Nanobody designs against a YheU family protein

The starting design is a nanobody (VHH) modelled on a YheU family protein from Oceanospirillales, possibly just one domain of it. All structures and outcomes here are computer predictions, with binding judged from the modelled interface rather than measured.

Target: MIIPPNMLEEATLKNLVEEFVTRNGTDNGDDSSLQQRVNAVMNQLALKQVVIVYDDVTETANIVPADTVAMA

Starting nanobody: QVQLQESGGGLVQAGGSLRLSCAASGRTFSNYMMGWFRQAPGKEREFVATVSRRGGLLVYADFVKGRFTLSRDNAKNMVYLQMNSLKPEDTAVYYCGAYRRRGSEYSMDDPDYWGQGTQVTVSS

Predicted complex (target, then binder):
Amino acid sequence: MIIPPNMLEEATLKNLVEEFVTRNGTDNGDDSSLQQRVNAVMNQLALKQVVIVYDDVTETANIVPADTVAMA
Amino acid sequence: QVQLQESGGGLVQAGGSLRLSCAASGRTFSNYMMGWFRQAPGKEREFVATVSRRGGLLVYADFVKGRFTLSRDNAKNMVYLQMNSLKPEDTAVYYCGAYRRRGSEYSMDDPDYWGQGTQVTVSS
């Protein structure tokens, strides 16, 4: 299920993005690099370059490129 | 495999509050993601809110954020929609919906099971 970011409460969205960045972060980052990556993902969501996908079998949310999901 | 019955609708003045309930029958209630939808006269049905099976994810339409609160009680097979700061444009028939487990390839606008609806009327 694709979840539009504007339909999540701000705290929920921020926590989701931070968890995603942490799982998929590079080893080259420091604390400022983490915040920079969070901001980048937030911008990508705003530009609809990536989408949030919820899986109700695994009960997980993930952030994937918009071109990897069917666009109706 | 799940039957849904809404209640708690009625007439209320603008700025008022209502609490909608959705009673579910069936042993598998905790296996359904649950949502609320509404349909105003002459309009298409629209998404209001949804909650994950265990309550860990809450999704709200923009036009209701900060005013409506969705919750579920799996022990009682109930879903609740607390509606505050009601406006005349919130007037609609409100529907409870249930989603079968389908992984990631389904729409939040497309639950598999529907209740019969409850009327909410907000007077100006």
């Amino acid at each position: 299920m694709i979840i539009p970011p504007n339909m999540l409460e701000e705290a929920t969205l921020k926590n989701l993005v931070e968890e995603f960045v942490t799982r998929n972060g590079t080893d080259n980052g420091d604390d400022s690099s983490l915040q920079q990556r969070v901001n980048a993902v937030m911008n990508q969501l705003a530009l609809k370059q990536v989408v949030i996908v919820y899986d109700d079998v695994t009960e997980t949310a993930n952030i994937v490129p918009a071109d990897t999901v069917a666009m109706a | 495999q799940v039957q849904l019955q809404e209640s708690g609708g009625g007439l209320v003045q603008a700025g008022g509050s209502l609490r909608l309930s959705c009673a579910a029958s069936g042993r598998t209630f905790s296996n359904y993601m649950m949502g609320w939808f509404r349909q105003a006269p002459g309009k298409e049905r629209e998404f209001v809110a949804t909650v994950s099976r265990r309550g860990g994810l809450l999704v709200y339409a923009d036009f209701v954020k900060g005013r409506f609160t969705l919750s579920r009680d799996n022990a009682k097979n109930m879903v609740y929609l607390q509606m505050n700061s009601l406006k005349p444009e919130d007037t609609a028939v409100y529907y409870c919906g249930a989603y079968r487990r389908r992984g990631s390839e389904y729409s939040m606008d497309d639950p598999d099971y529907w209740g019969q609806g409850t009327q909410v009327t907000v007077s100006s």

Numbering runs sequentially along each chain, with no antibody scheme. The nanobody's CDR2, CDR3 and nearby framework cover the target's N-terminal Met1, Ile3 and Met7. Its CDRs also meet the target's Tyr54, Asp56 and Glu59, which lie in two strands and the loop between them. Every swap is in the nanobody, and each design is compared with the parent, the best design so far.

Design 1. S52G in CDR2 comes with S104Y and M108P in CDR3. Ser52 grazes the target's Tyr54, Ser104 makes a backbone hydrogen bond to its Met1 and touches Asp55, and Met108 lies against its Met1, Ile3 and Met7. Computed binding goes down sharply. No reliable pose emerges; proline may cover that greasy patch poorly, but the swaps cannot be separated.

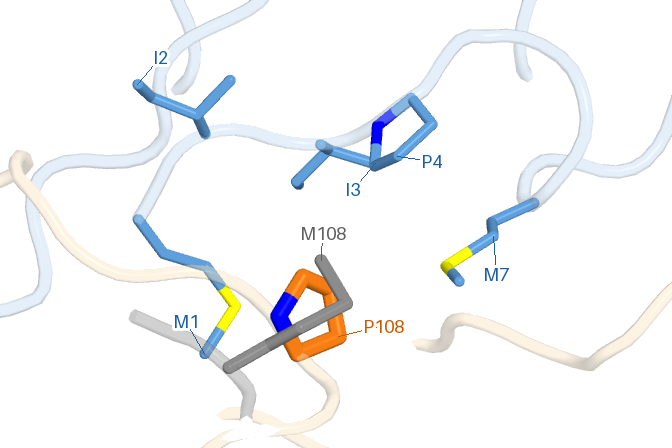
M108P beside target Met1, Ile3 and Met7, with the old side chain gray, the new one orange and target residues blue. In every panel, a dashed line is a polar contact in that particular model; the description keeps to bonds found in a majority of the models.

Design 2. R101P, G103P and M108R all fall in CDR3. Arg101 rests on the target's Asp56, Gly103 hydrogen bonds to it through the backbone, and Met108 covers the N-terminal patch. The set is predicted to be severely damaging. The complex cannot be placed with confidence, and a charge in that nonpolar patch is one suspect.

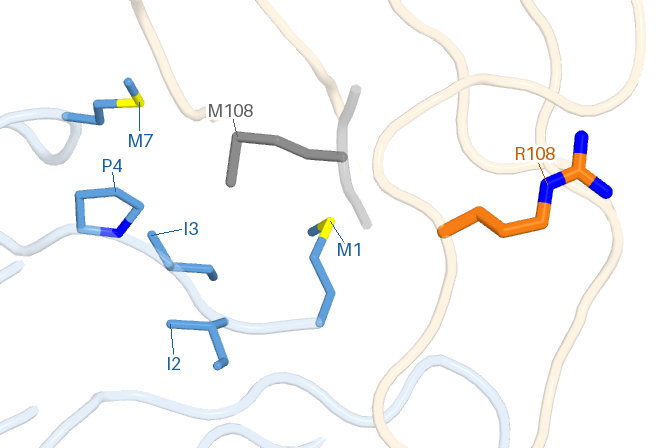
M108R laid onto the parent's pose, near target Met1, Ile3 and Met7.

Design 3. V59Y changes a CDR2 valine that sits against the target's Ile3 and Met7. Computed binding drops a long way. With no dependable pose to inspect, the likeliest reading is that a spot suited to valine has no room for a phenol ring.

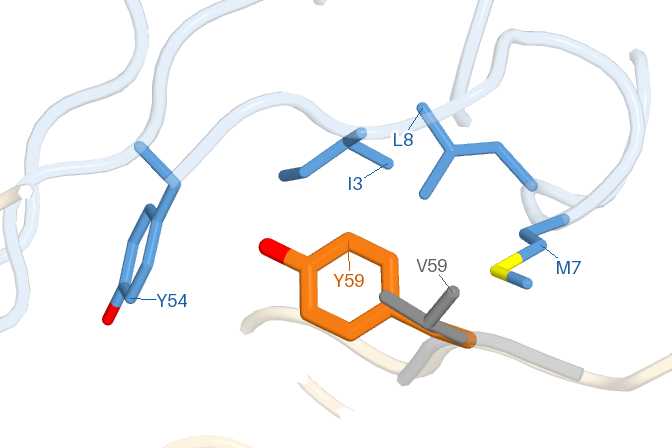
V59Y with target Ile3, Met7, Leu8 and Tyr54.

Design 4. This combines R53D, R54K, R102W and S104R. Arg53 and Arg54 form salt bridges with the target's Glu59, Arg53 and Arg102 hydrogen bond to its Asp56, and Ser104 bonds to its Met1. The predicted damage is large. The pose is uncertain, though aspartate at 53 would plausibly turn attraction to Glu59 into repulsion.

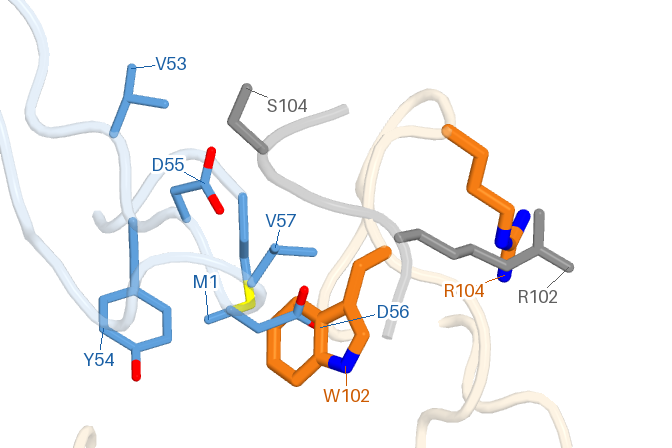
R102W and S104R laid onto the parent's pose, near target Met1, Asp55 and Asp56.

Design 5. The swaps are S52T, V59Y, S104A and Y106W. On the target, Ser52 brushes Tyr54, Val59 meets Ile3 and Met7, Ser104 bonds to Met1, and Tyr106 touches Met1 and hydrogen bonds to Asp56. Computed binding falls steeply, leaving no trustworthy pose. V59Y did that alone, so we learn little about the others.

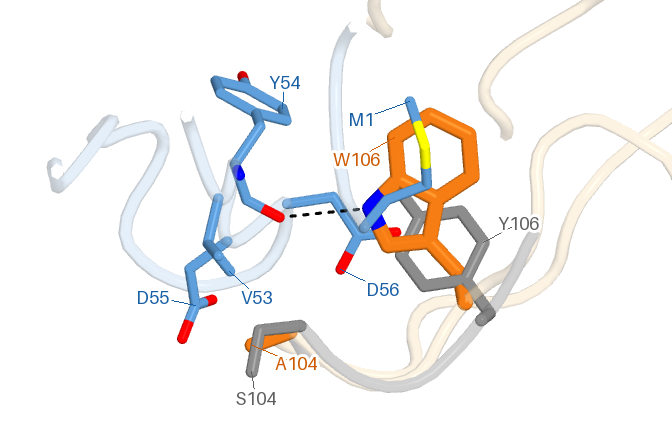
Y106W and S104A near target Met1, Asp55 and Asp56.

Design 6. R101V replaces the CDR3 arginine resting on the target's Asp56. Computed binding goes up, and this becomes the parent. Val101 keeps that contact and adds the target's Val57. The arginine had no salt bridge to lose, so a compact nonpolar side chain probably fits this loop better.

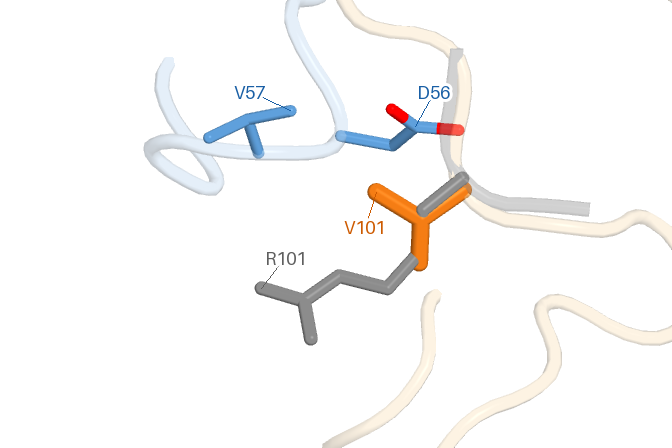
R101V with target Asp56 and Val57.

Design 7. L58V and V59P in CDR2 join G103L and Y106A in CDR3. Leu58 skims the target's Met7 and Leu8, Val59 contacts its Ile3 and Met7, and Gly103 and Tyr106 hydrogen bond to its Asp56. Together they are predicted to be very damaging. No convincing pose results, but proline could distort the strand where the nanobody's Tyr60 pairs with the backbone of target Met7.

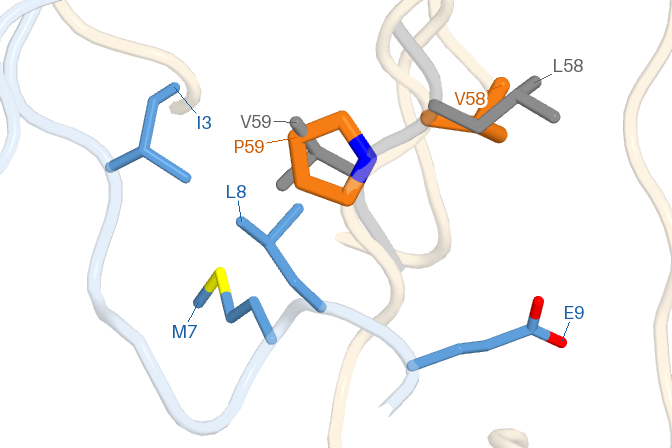
V59P and L58V near target Ile3, Met7 and Leu8.

Design 8. Here the swaps are L57Y, L58F and V101M. Leu57 lies on the target's Ile3 and Tyr54, Leu58 is marginal to the interface, and Val101 touches the target's Asp56 and Val57. Computed binding goes down. Tyr57 trades Ile3 for the target's Thr12 and Ala61, Phe58 stays peripheral, and Met101 loses Val57. The nanobody's Arg54 gains a hydrogen bond to target Glu59, while its Lys65 loses one to Leu8. The lost nonpolar contacts may outweigh the gains.

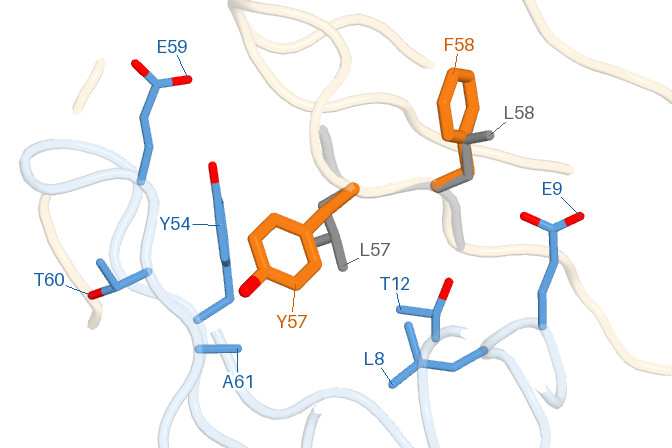
L57Y and L58F with target Leu8, Thr12, Tyr54 and Ala61.

Design 9. M33R in CDR1 accompanies G103A and Y106Q. Met33 touches the target's Met1 and Tyr54, while Gly103 and Tyr106 hydrogen bond to its Asp56. The combination is predicted to be advantageous, and all three swaps carry forward. Arg33 keeps Met1 and forms a salt bridge with Asp56. Ala103 and Gln106 make only glancing contact, and the nanobody's Asp62, Arg102 and Ser104 lose hydrogen bonds too. The new charge pair may pay for those losses, though it is not tested alone.

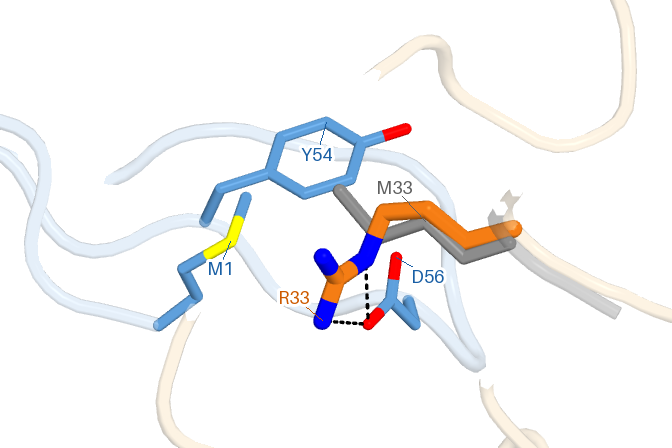
M33R with target Met1, Tyr54 and Asp56.

Design 10. L57F enlarges a leucine that now leans only on the target's Tyr54. The swap is predicted to be tolerated, with no real change, so the parent stays. Phe57 also reaches the target's Ile3, Leu8 and Ala61. The ring evidently fits, and the contacts do not explain the lack of gain.

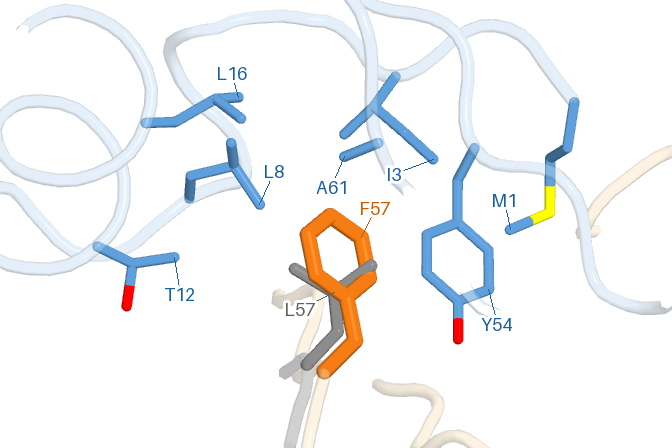
L57F among target Ile3, Leu8, Tyr54 and Ala61.

Design 11. This one carries R33V, L57W, V101I and R102T. On the target, Arg33 pairs with Asp56, Leu57 meets Tyr54, Val101 touches Asp56 and Val57, and Arg102 grazes Val57. Computed binding goes far down. The model settles on no clear pose; the missing salt bridge and tryptophan's bulk are both possible causes.

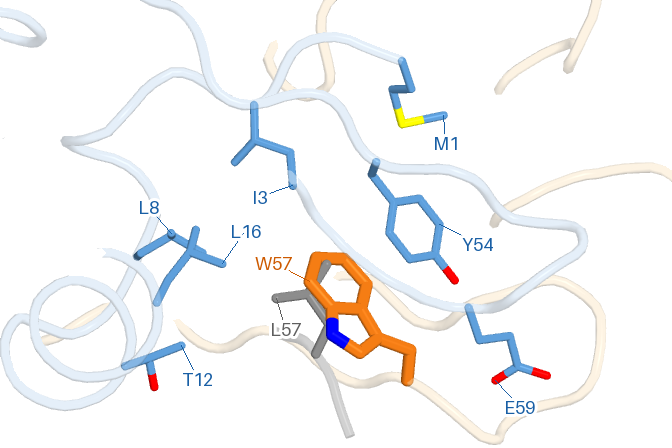
L57W near target Ile3, Leu8, Leu16 and Tyr54.

Design 12. E105L changes a CDR3 glutamate at the fringe of the target's Met1 and Ile2. Computed binding holds about level, and the parent is kept. Leu105 settles against Met1, a sensible nonpolar match that is perhaps too peripheral to matter alone.

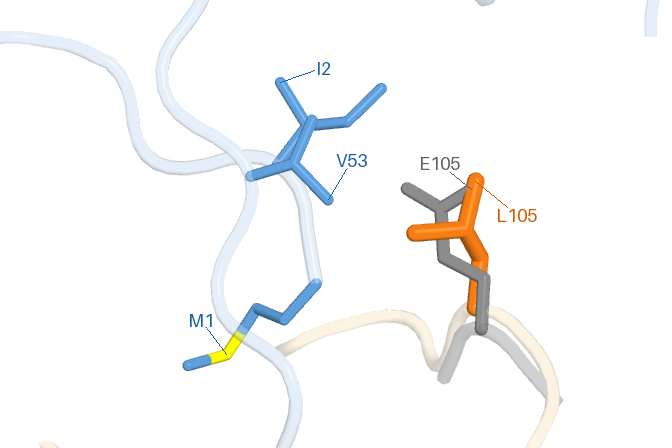
E105L with target Met1, Ile2 and Val53.

Design 13. L57F and E105L return with A103P and D109N. Leu57 touches the target's Tyr54, Ala103 brushes its Val57, Glu105 skims its Met1 and Ile2, and Asp109 has no lasting contact. Computed binding rises, making this the new parent. Phe57 nestles among the target's Ile3, Leu8, Leu16, Tyr54 and Ala61, Pro103 meets its Val57, and Leu105 covers its Met1 and Ile2. The nanobody's Tyr99 also reaches Met1, while Asn109 stays clear. Modest nonpolar gains may be adding up, with proline possibly steadying the loop. Its presence here suggests that proline at 103 need not have caused the drop in design 2.

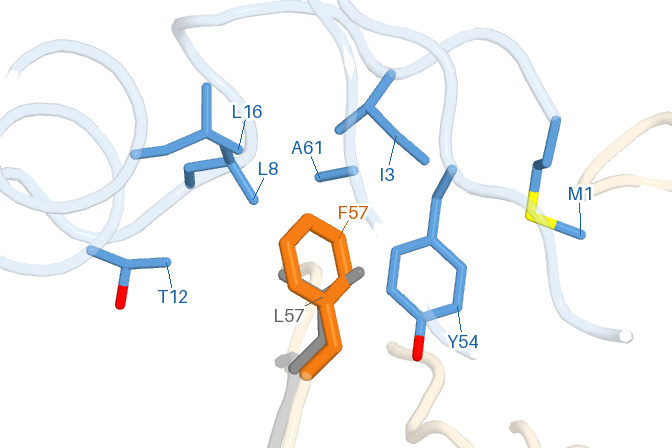
L57F among target Ile3, Leu8, Leu16, Tyr54 and Ala61.

Design 14. S52T is combined with S107Y and M108F. Ser52 now sits against the target's Tyr54, Ser107 grazes its Met1, and Met108 spans its Met1, Ile3, Pro4 and Met7. These swaps are predicted to be highly damaging. Thr52 keeps Tyr54, Tyr107 stays marginal, Phe108 loses Ile3, and the nanobody's Arg33 lies less closely against target Asp56. Those small shifts do not clearly account for such a large drop.

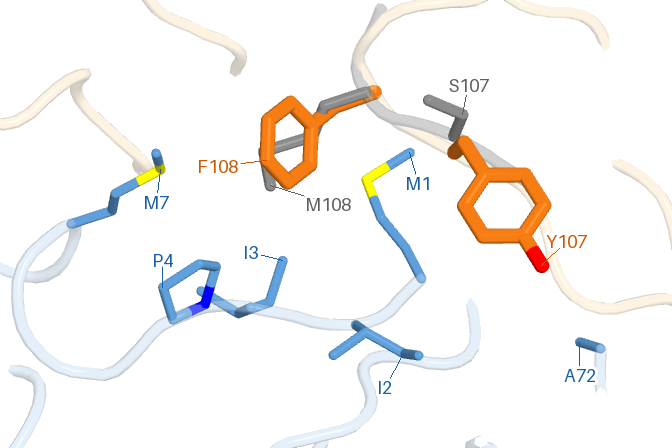
M108F and S107Y near target Met1, Ile3, Pro4, Met7 and Ala72.

Design 15. M108Y alone replaces the methionine on the target's Met1, Ile3, Pro4 and Met7. Computed binding is essentially unchanged, and the parent stands. Tyr108 keeps all but Ile3, while Phe57 loses the target's Ile3 and Leu16, and Pro103 its Val57. A ring can apparently serve here, which casts doubt on Phe108 as the sole problem in design 14.

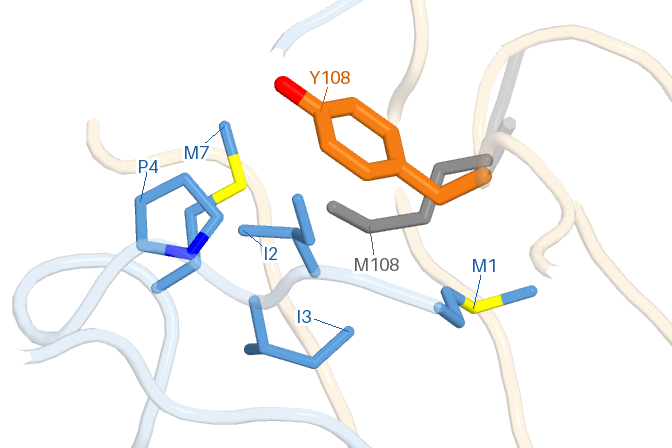
M108Y with target Met1, Ile3, Pro4 and Met7.

Design 16. The swaps are F57Y, L105Y and Q106R. Phe57 fills the hollow beside the target's Tyr54, Leu105 covers its Met1 and Ile2, and Gln106 only brushes Met1. Down goes computed binding, by a wide margin. Tyr57 gives up the target's Ile3 and Leu16 and picks up Thr12, Tyr105 moves to its Val53 and Val69, and Arg106 remains peripheral. As in design 8, tyrosine at 57 misses Ile3, hinting that its hydroxyl suits the hollow poorly.

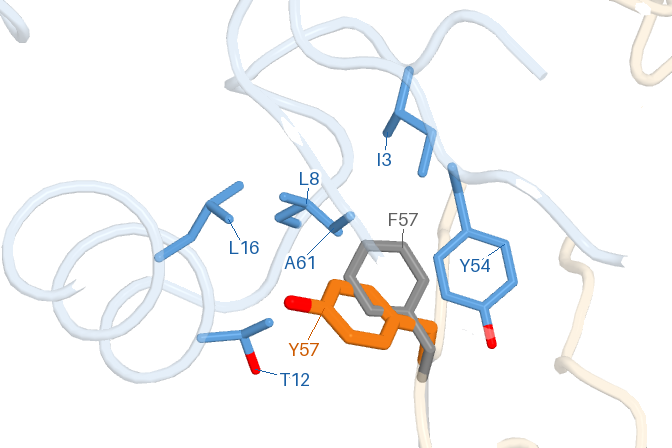
F57Y among target Ile3, Leu8, Thr12, Leu16 and Tyr54.

Design 17. M108R, this time alone, changes the methionine covering the target's N-terminal patch. It is predicted to be strongly damaging. Arg108 finds no stable contact, and the nanobody's Tyr99 and Leu105 both come off target Met1; new contacts from Ser104 and Ser107 do not compensate. Burying a charge among nonpolar side chains is probably too costly, which could also explain design 2.

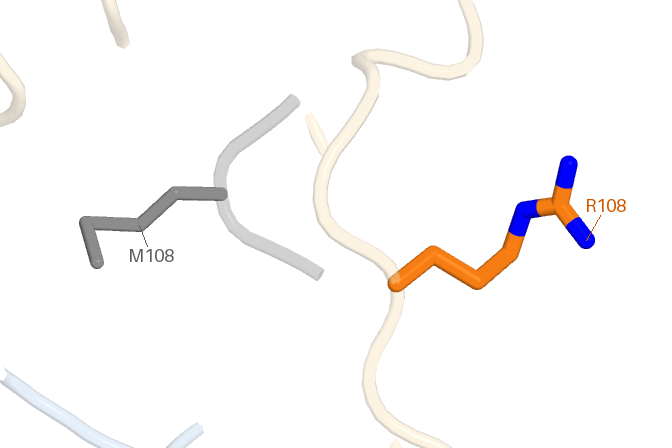
M108R, with the parent laid onto the new pose and only the nanobody drawn.

Design 18. R33N and R53Y come with Q106R. Arg33 forms a salt bridge with the target's Asp56, Arg53 forms one with its Glu59 and bonds to the backbone of Asp56 and Val57, and Gln106 grazes its Met1. Computed binding plunges. No credible pose remains, plausibly because both acidic residues lose an arginine partner.

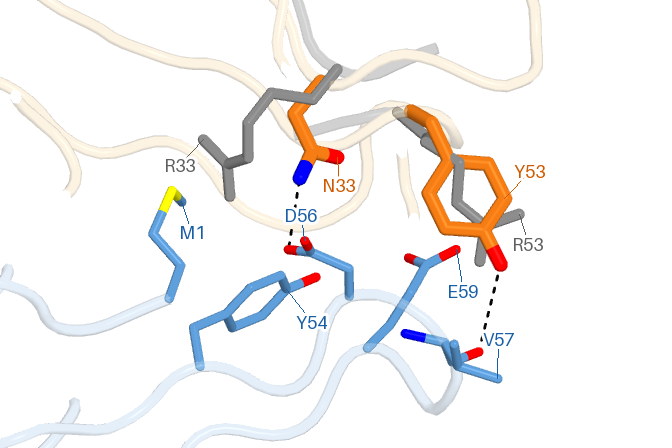
R53Y and R33N near target Asp56, Val57 and Glu59.

Design 19. R33L, R53H and M108I replace the arginines paired with the target's Asp56 and Glu59 and the methionine on its N-terminal patch. The prediction is heavy damage. The pose is again unresolved. Neither leucine nor a mostly neutral histidine would be expected to replace those salt bridges, and isoleucine's share is unknown.

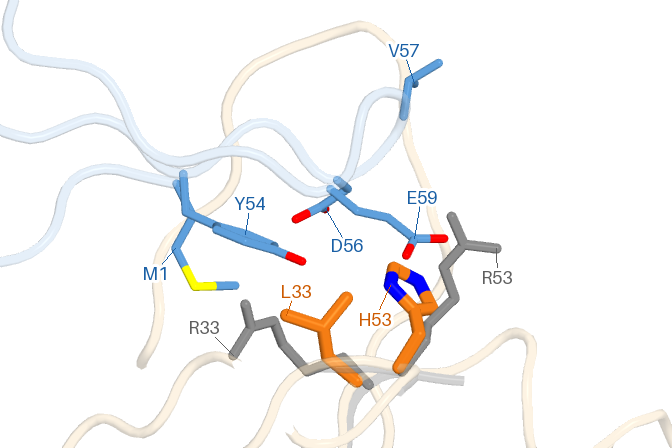
R53H and R33L near target Asp56, Val57 and Glu59.

The best overall is design 13, carrying M33R, L57F, R101V, A103P (originally glycine), E105L, Y106Q and D109N. Its computed binding is far above the start's, although confidence in the predicted interface is only moderate.

Final nanobody: QVQLQESGGGLVQAGGSLRLSCAASGRTFSNYRMGWFRQAPGKEREFVATVSRRGGFLVYADFVKGRFTLSRDNAKNMVYLQMNSLKPEDTAVYYCGAYRVRPSLQSMNDPDYWGQGTQVTVSS

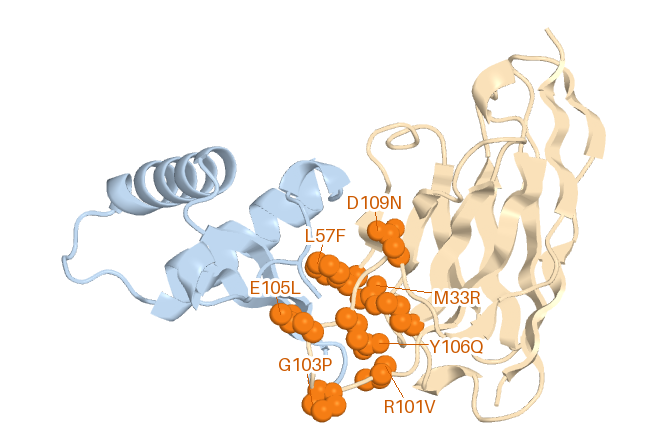
The whole final complex, with the target pale blue, the nanobody pale orange and side chains that differ from the start as orange spheres.

For this target, the predictions favor a nonpolar surface over its N-terminal stretch. That means methionine at nanobody position 108, where tyrosine is tolerated, and a small side chain like valine at 59, supported by Phe47, Tyr99 and Leu105. Phenylalanine at 57 fits the hollow between the target's Ile3, Leu8, Leu16 and Tyr54, though it and Leu105 appear in a gain only alongside other swaps. The framework's Tyr60 and Lys65 hydrogen bond to the target's backbone around Met7.

At the target's acidic loop, the predictions favor arginines at nanobody positions 33, 53 and 54, facing Asp56 and Glu59, though the evidence comes from combined swaps. The target's Val57 suits compact nonpolar partners such as Pro103 and Val101, the latter being the only swap to raise computed binding alone. The clearest things to avoid are arginine at 108 and tyrosine at 59. Less certainly, the predictions also disfavor tyrosine or tryptophan at 57 and giving up the arginine salt bridges.